# Mutations in a minibinder against a Blastocystis trafficking protein particle complex subunit

The target was a trafficking protein particle complex subunit from Blastocystis.

Target sequence: MEDQPSTISAELLSLTYGAFISQIVKDYEDVTEINKQIDLLGYNMGLRLVEDYLSKTHTRGIKSFQATCQDVASKAFPMYTGVEASVENWNSDEQSCILRFTNNPLTLYVEIPDELKGIHYSGVYCGVIRGALEMIHMKVECVFKEDMLLGAPANEIKIRFIEYLDDSTQYMLDDE

Starting binder sequence: MSLIKIILKYFNKDKDEYKDELSEEVKQSLDEVQDSFAFLFFGAGQENIEESFEKFKKMTENLMENLKKEEKK

Structure prediction before any mutation:
């Protein structure tokens, strides 16, 4: 049986995240700006997390967008959140898919007040994915389509490929 | 301006845009805050939020101390 965080530790994780969001709400006040800051919060995390991921998995070379999305769901998500996700609804014409997961450790012990329902508490995940993929030269759009925090049966993030960045599809990795 | 807003301001700027304006001590402190923050809620933070938060707090305090030194000069 895997080690599990204590109930106190899991509750503290969720409450700590909630406190950060609450402070952002107080600091920025405007719903649009607050949601932008939550996304940027995740983006900055993603820039660092992907470097750790590539180091731990010894990943080298260029992967397709579809293969990368599969890695996000089956490898990165369990590694950094303990949650398995799935890639669904691949759309070849749009170059998009749905990342689906049914557990959100950051908000498990949090209820959103009615006046804050426009705040994207889970938007941090979109930022993380966007920042991580940009570090490996894939510009994407990430939008939270369904959120269990708001009553949906599952969490769903739409990831849409926009373009490769820089001169090539090469990874920016250190030499061996 | 709150502590979190100050930190987010520096996180949201391109590091290259302000490199010449900041001392190496401030830049190093900022990098340590960004590293500790990236794992605060993911990876290490999922396993032990108390330890991860204490590390983030310590790095943030060090950054604020170095920023004060810059302002007095």
């Amino acid at each position: 049986m895997e080690d599990q965080p204590s109930t106190i530790s899991a509750e503290l994780l969720s409450l700590t995240y909630g406190a950060f969001i609450s402070q952002i709400v107080k600091d920025y006040e405007d719903v649009t700006e607050i949601n932008k800051q939550i996304d940027l919060l995740g983006y900055n995390m993603g820039l660092r997390l992907v470097e750790d991921y590539l180091s731990k998995t010894h990943t080298r070379g260029i992967k397709s967008f579809q293969a990368t999305c599969q890695d996000v769901a089956s490898k990165a998500f369990p590694m950094y959140t303990g949650v398995e996700a799935s890639v669904e609804n691949w759309n070849s014409d749009e170059q998009s898919c749905i990342l689906r997961f049914t557990n959100n450790p950051l908000t498990l012990y949090v209820e959103i007040p009615d006046e804050l329902k426009g705040i994207h508490y889970s938007g941090v995940y979109c930022g993380v994915i966007r920042g991580a993929l940009e570090m490996i030269h894939m510009k994407v759009e990430c939008v939270f389509k369904e959120d269990m925090l708001l009553g949906a049966p599952a969490n769903e993030i739409k990831i849409r490929f926009i373009e490769y960045l820089d001169d090539s599809t090469q990874y920016m990795l250190d030499d061996e | 301006m709150s502590l979190i807003k100050i930190i987010l301001k520096y996180f949201n700027k391109d590091k290259d845009e302000y490199k010449d304006e900041l001392s190496e001590e401030v830049k190093q402190s900022l990098d340590e805050v960004q590293d500790s923050f990236a794992f605060l809620f993911f990876g290490a933070g999922q396993e032990n939020i108390e330890e991860s938060f204490e590390k983030f707090k310590k790095m943030t305090e060090n950054l604020m101390e170095n920023l004060k030194k810059e302002e007095k000069k």

All structures and binding effects described here were computed and would need experiments to confirm them.

## 1. Gln34Arg + Ala44Ile

Binder Gln34, in helix 3, hydrogen-bonded to target Arg48, while loop residue Ala44 had no stable contact. Binding was predicted to deteriorate versus the running best, the starting design. Ile44 reached target Leu13 and Pro105, but Arg34 sat near the like-charged target Arg48, and hydrogen bonds to target Asp27 disappeared. These costs may have outweighed the added nonpolar contact.

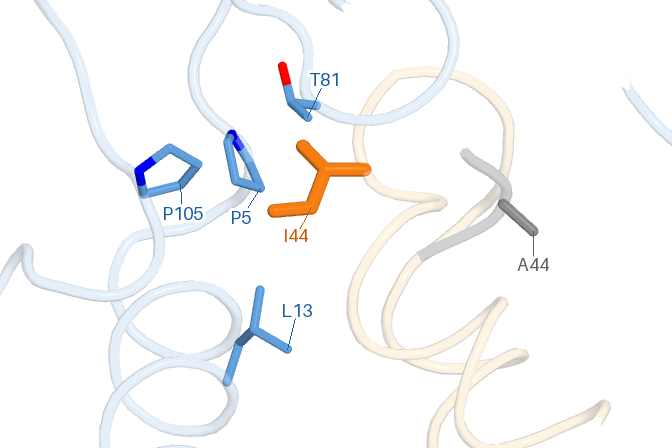
Ala44Ile near target Leu13 and Pro105, with the old binder overlaid on the new pose, the old side chain gray, the new one orange and target residues blue. Here and below, any dashes link polar atoms that lie close in one sampled model; the discussion ignores those that don't recur across predictions.

## 2. Phe42Met + Glu50Leu

Binder loop residue Phe42 lay among target Met45, Leu49, Thr81, Leu106, Val124, Tyr125 and Val128; Glu50, in helix 4, touched target Leu12. Predicted binding weakened relative to the running best. Met42 gained target Tyr80 but lost Met45, Thr81, Leu106 and Val124, and Leu50 only grazed target Leu12. A flexible chain probably filled this hydrophobic pocket less well than a flat ring.

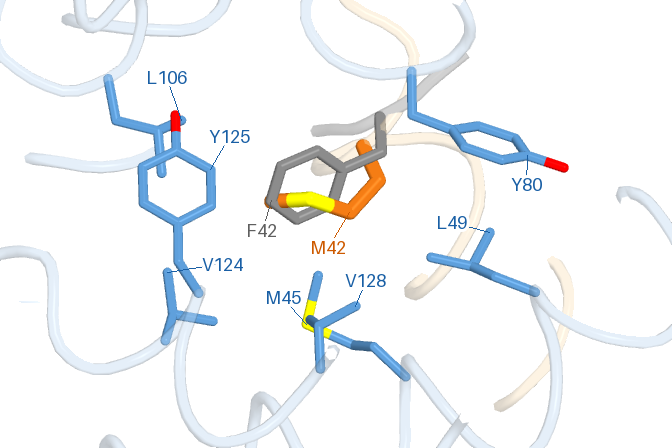
Phe42Met among target Met45, Leu49, Tyr80, Leu106, Val124, Tyr125 and Val128.

## 3. Gln34Arg + Phe37Leu

Binder Gln34 bonded to target Arg48, and Phe37, also in helix 3, contacted target Phe20, Leu41 and Met45. For this pair, predicted binding was higher, and the candidate became the running best. Leu37 retained target Phe20 and Met45, while Arg34 now lay against target Asn44. The smaller leucine may have let arginine settle away from the repulsion seen in candidate 1, although neither mutation was tested alone.

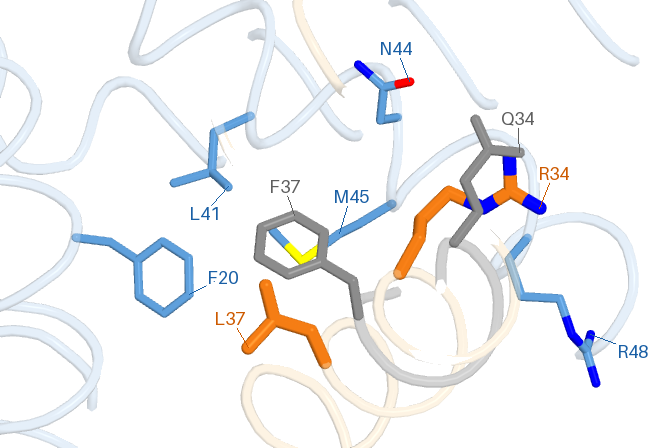
Gln34Arg + Phe37Leu beside target Phe20, Leu41, Asn44, Met45 and Arg48.

## 4. Phe42Leu + Phe53Trp

Binder Phe42 occupied its hydrophobic pocket, and Phe53, in helix 4, touched target Leu12 and Leu13. Following these mutations, the target was expected to be bound far worse than by the running best. Leu42 fell short of target Leu106 and Val124, and Trp53 exchanged target Leu13 for Thr16. Neighbouring binder residues also lost contacts, so an underfilled pocket or the bulkier tryptophan may have unsettled helix 3.

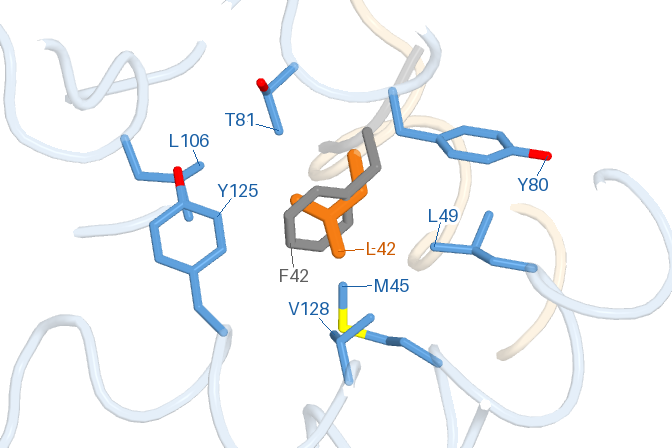
Phe42Leu among target Met45, Leu49, Leu106, Tyr125 and Val128.

## 5. Leu40Met + Phe42Ile

Binder Leu40, in helix 3, rested against target Leu13, and Phe42 filled the pocket lined by target Leu49 and Val128. When these mutations were introduced, computed affinity fell sharply. The candidate could not be placed reliably on the target. Isoleucine, shorter and branched near the backbone, was plausibly a poor substitute for the ring, though Met40 may have contributed.

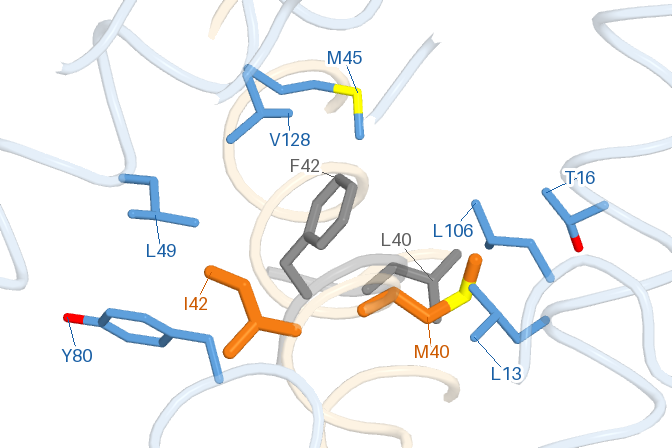
Leu40Met + Phe42Ile with target Leu13, Thr16, Met45, Leu49, Leu106 and Val128.

## 6. Ser2Leu + Arg34Glu

Binder Ser2, in the N-terminal loop, hydrogen-bonded to target Gln23, and Arg34 lay against target Asn44. Modelled binding deteriorated versus the running best. Glu34 and binder Asp31 formed salt bridges with target Arg48, but Leu2 found no stable partner, and binder Phe39 lost contact with that arginine. Exposed salt bridges often contribute little and perhaps could not repay these losses.

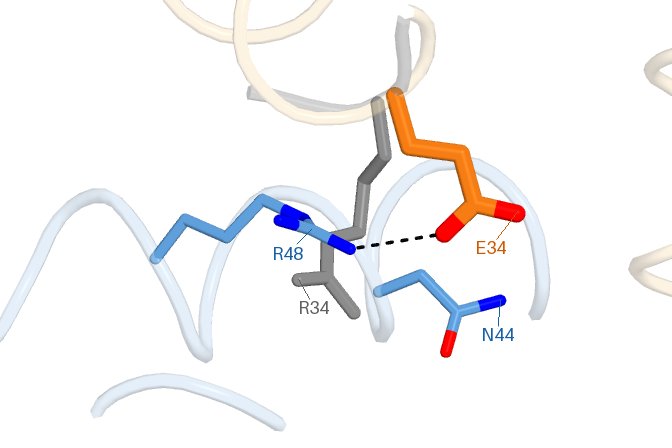
Arg34Glu near target Asn44 and Arg48.

## 7. Ser2Asn + Phe41Leu

Binder Ser2 bonded to target Gln23, while Phe41, in helix 3, spanned target Leu13, Thr16, Tyr17, Phe20, Met45 and Leu106. Predicted binding improved, making this candidate the running best. Asn2 preserved the hydrogen bond, and Leu41 touched only target Tyr17 and Met45. Elsewhere, binder Asp14 formed a salt bridge with target Lys36, and binder Lys13 reached target Leu40, albeit near the like-charged Arg130. Leucine may have relieved crowding, but the two mutations' effects could not be separated.

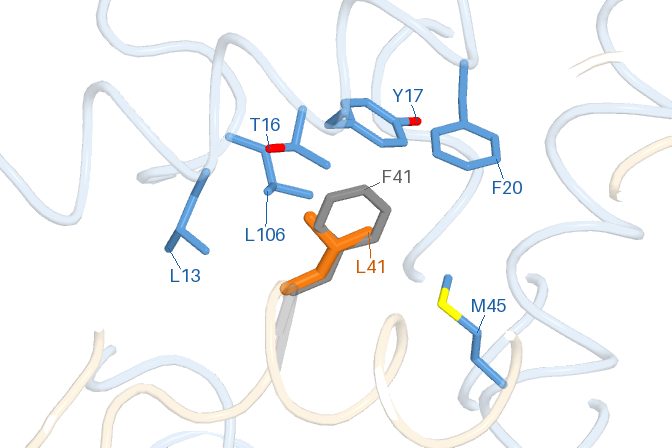
Phe41Leu beside target Leu13, Thr16, Tyr17, Phe20, Met45 and Leu106.

## 8. Asp31Lys + Ala38Thr

In binder helix 3, Asp31 had no persistent contact, and Ala38 sat against target Met45 and Leu49. For this pair, computed binding was lower than for the running best. Lys31 remained unengaged and Thr38 kept the same partners, so the contacts did not explain the result. A hydroxyl on a nonpolar surface, or added positive charge facing the region of target Arg48, might have been unfavorable.

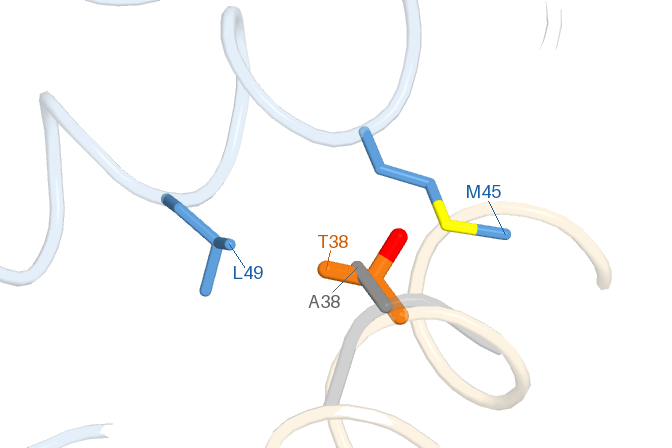
Ala38Thr against target Met45 and Leu49.

## 9. Leu40Gln + Phe53Tyr

In the running best, binder Leu40 touched target Thr16, and Phe53 touched target Leu12. Following these mutations, the target was predicted to be bound less well. Both contacts persisted. Each mutation added a polar group that gained no hydrogen bond to the target, possibly incurring a cost for shedding water.

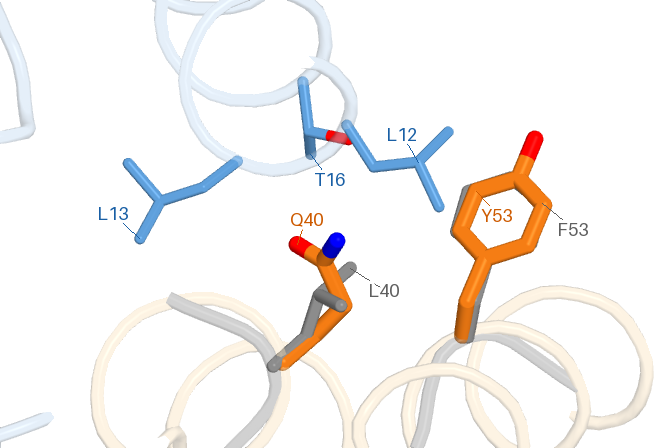
Leu40Gln + Phe53Tyr near target Leu12, Leu13 and Thr16.

## 10. Phe11Ile + Arg34Gln

Binder Phe11, in helix 1, contacted target Leu41 and Asn44, hydrogen-bonding to the latter through its backbone; Arg34 lay along target Asn44 and Met45. With these mutations in place, expected affinity fell. Ile11 kept both partners but lost the hydrogen bond, and Gln34 returned to target Arg48. New polar contacts elsewhere apparently did not offset the looser hold around target Asn44.

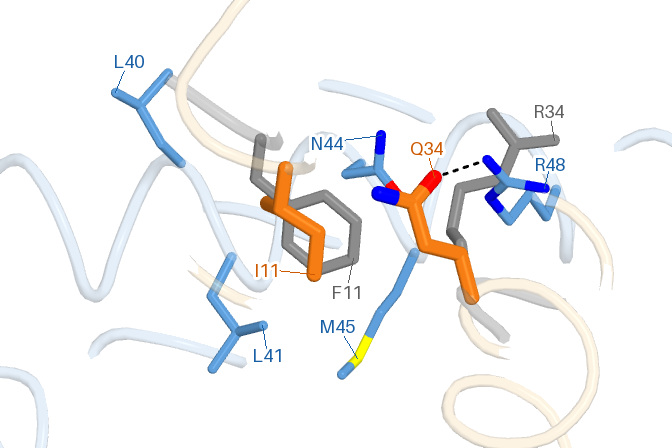
Phe11Ile + Arg34Gln beside target Leu41, Asn44, Met45 and Arg48.

## 11. Asn2Leu + Phe39Gln

Binder Asn2 hydrogen-bonded to target Gln23, and Phe39, in helix 3, covered target Arg48, Leu49 and Asp52. Binding was predicted to deteriorate greatly versus the running best. Neither new residue held a stable contact, and binder Arg34 came close to target Arg48. Because Leu2 had accompanied a milder decline in candidate 6, loss of the aromatic cover was probably the larger problem.

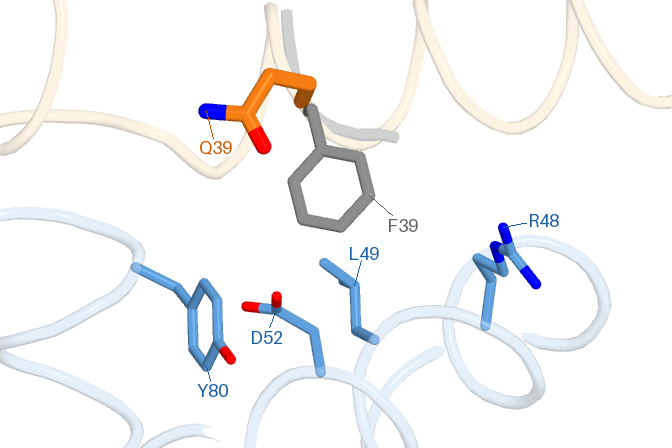
Phe39Gln near target Arg48, Leu49 and Asp52.

## 12. Ile7Val + Ala44Asn

Binder Ile7, in helix 1, contacted target Phe20, while Ala44 just brushed target Tyr80. Computed binding weakened greatly relative to the running best. Val7 still touched target Phe20, and Asn44 hydrogen-bonded to the backbone of target Pro78 and Met79 while contacting Tyr80 and Thr81. However, binder Lys5 and Leu40 lost contact with target Asp27 and Thr16, respectively. The binder may have shifted, but the contacts did not readily explain so large a decline.

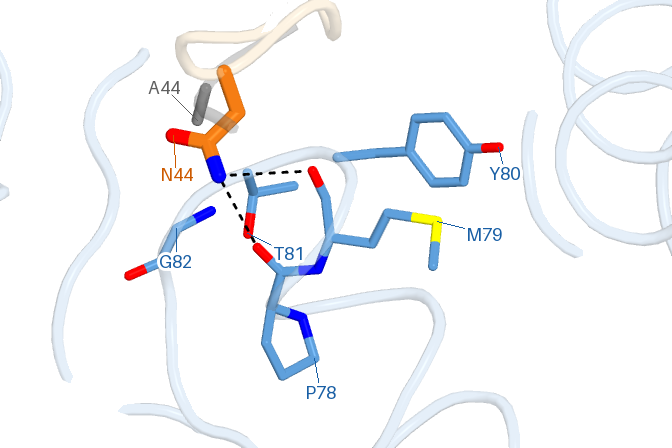
Ala44Asn beside target Pro78, Met79, Tyr80 and Thr81.

## 13. Phe42Tyr + Phe56Val

Binder Phe42 filled the hydrophobic pocket, and Phe56, in helix 4, rested against target Phe20. For this pair, predicted binding was far lower than for the running best. No dependable binding arrangement emerged. The pocket may have lacked room or a partner for a hydroxyl, and valine may have been too short to reach target Phe20.

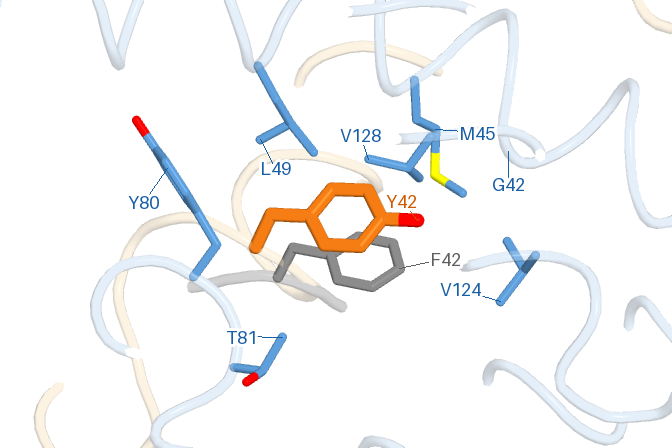
Phe42Tyr overlaid on the earlier design's pose, near target Met45, Leu49, Tyr80, Val124 and Val128.

## 14. Phe11Tyr + Phe53Tyr

Binder Phe11 contacted target Leu41 and Asn44, and Phe53 contacted target Leu12. Following these mutations, the target was expected to be bound worse than by the running best. Both tyrosines kept those contacts, including the backbone hydrogen bond to target Asn44, leaving no clear structural explanation. The decline shared with candidate 9 was consistent with a penalty for Tyr53, without establishing one.

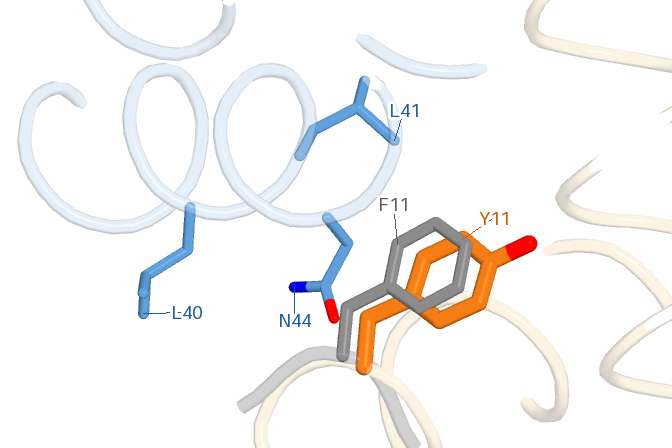
Phe11Tyr beside target Leu40, Leu41 and Asn44.

## 15. Asn12Leu + Leu41Tyr

Binder loop residue Asn12 lightly touched target Tyr28, Gln37 and Leu40, while binder Leu41 contacted target Tyr17 and Met45. When both were replaced, modelled affinity fell steeply. Leu12 settled against target Tyr28, Leu40 and Leu41. Tyr41 regained much of the original phenylalanine's footprint and hydrogen-bonded to the backbone of target Thr16 and Tyr17, but the salt bridge to target Lys36 was lost. Renewed crowding at binder position 41 would fit candidate 7, although Leu12 could also have been responsible.

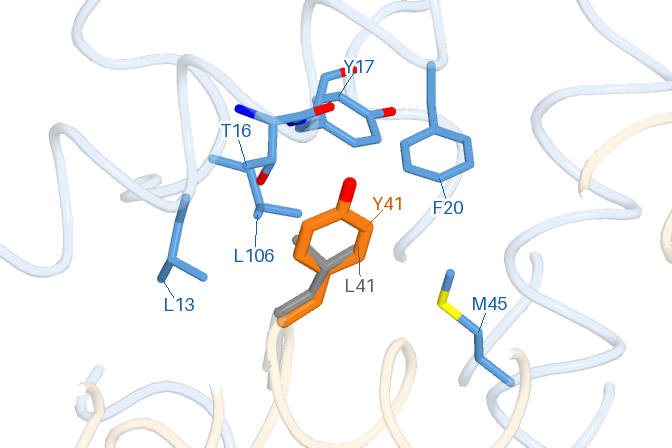
Leu41Tyr among target Thr16, Tyr17, Phe20, Met45 and Leu106.

## 16. Asp14Gly + Phe56Asp

Binder loop residue Asp14 formed a salt bridge with target Lys36, and Phe56 lay against target Phe20. Predicted binding deteriorated severely versus the running best. The binder's position could not be modelled reliably. Glycine removed the charge partner, while aspartate put a charge where an aromatic contact had been; either could have destabilized the complex.

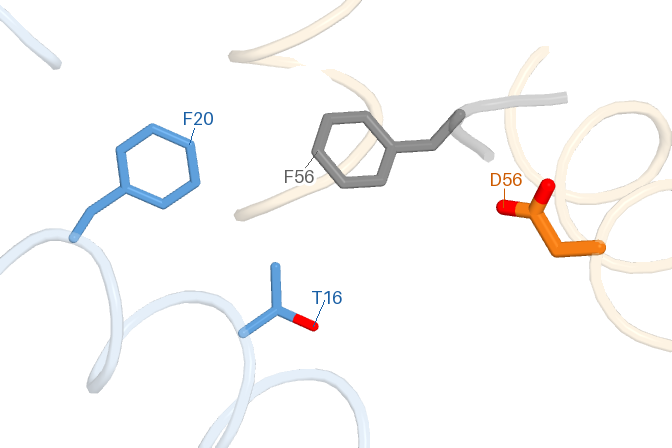
Phe56Asp overlaid on the earlier design's pose, near target Thr16 and Phe20.

## Final design and target preferences

Candidate 7 was the best design overall. It carried Ser2Asn + Gln34Arg + Phe37Leu + Phe41Leu and was predicted to bind far better than the starting design, with a confidently modelled interface.

Final binder sequence: MNLIKIILKYFNKDKDEYKDELSEEVKQSLDEVRDSLAFLLFGAGQENIEESFEKFKKMTENLMENLKKEEKK

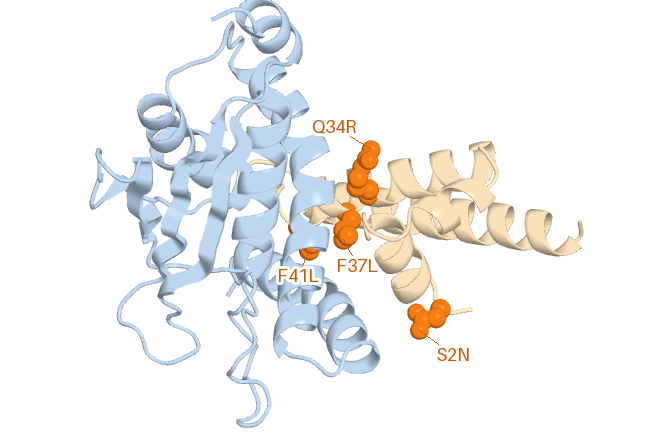
The final complex, with the target pale blue, the binder pale orange and side chains that differ from the start shown as orange spheres.

Because all mutations were paired, preferences at single positions remained inferences. The predictions favored a largely hydrophobic interface centred on binder Phe42, in the pocket formed by target Met45, Leu49, Leu106, Val124, Tyr125 and Val128. Every candidate replacing it, whether with methionine, leucine, isoleucine or tyrosine, was predicted to bind worse. Phenylalanine was also favored at binder position 39 over target Arg48 and Leu49, at 56 against target Phe20, at 11 beside target Leu41 and Asn44, and at 53 against target Leu12.

Along binder helix 3, the predictions favored leucine at 37, 40 and 41 and alanine at 38, facing target Thr16, Tyr17, Phe20, Met45 and Leu49. Binder Ile4, Ile7 and Leu8 completed the cover of target Phe20. Around this core, the best design had a small polar residue at position 2 for target Gln23, Lys5 for target Asp27, and Asp14 and Asp35 for target Lys36 and Arg48. Binder Arg34 appeared useful when it lay along target Asn44, away from Arg48.

The predictions argued against polar groups at the nonpolar contacts, leucine at binder position 2, larger residues at 44 and aromatic bulk at 41. Additional contacts or salt bridges did not by themselves ensure stronger predicted binding.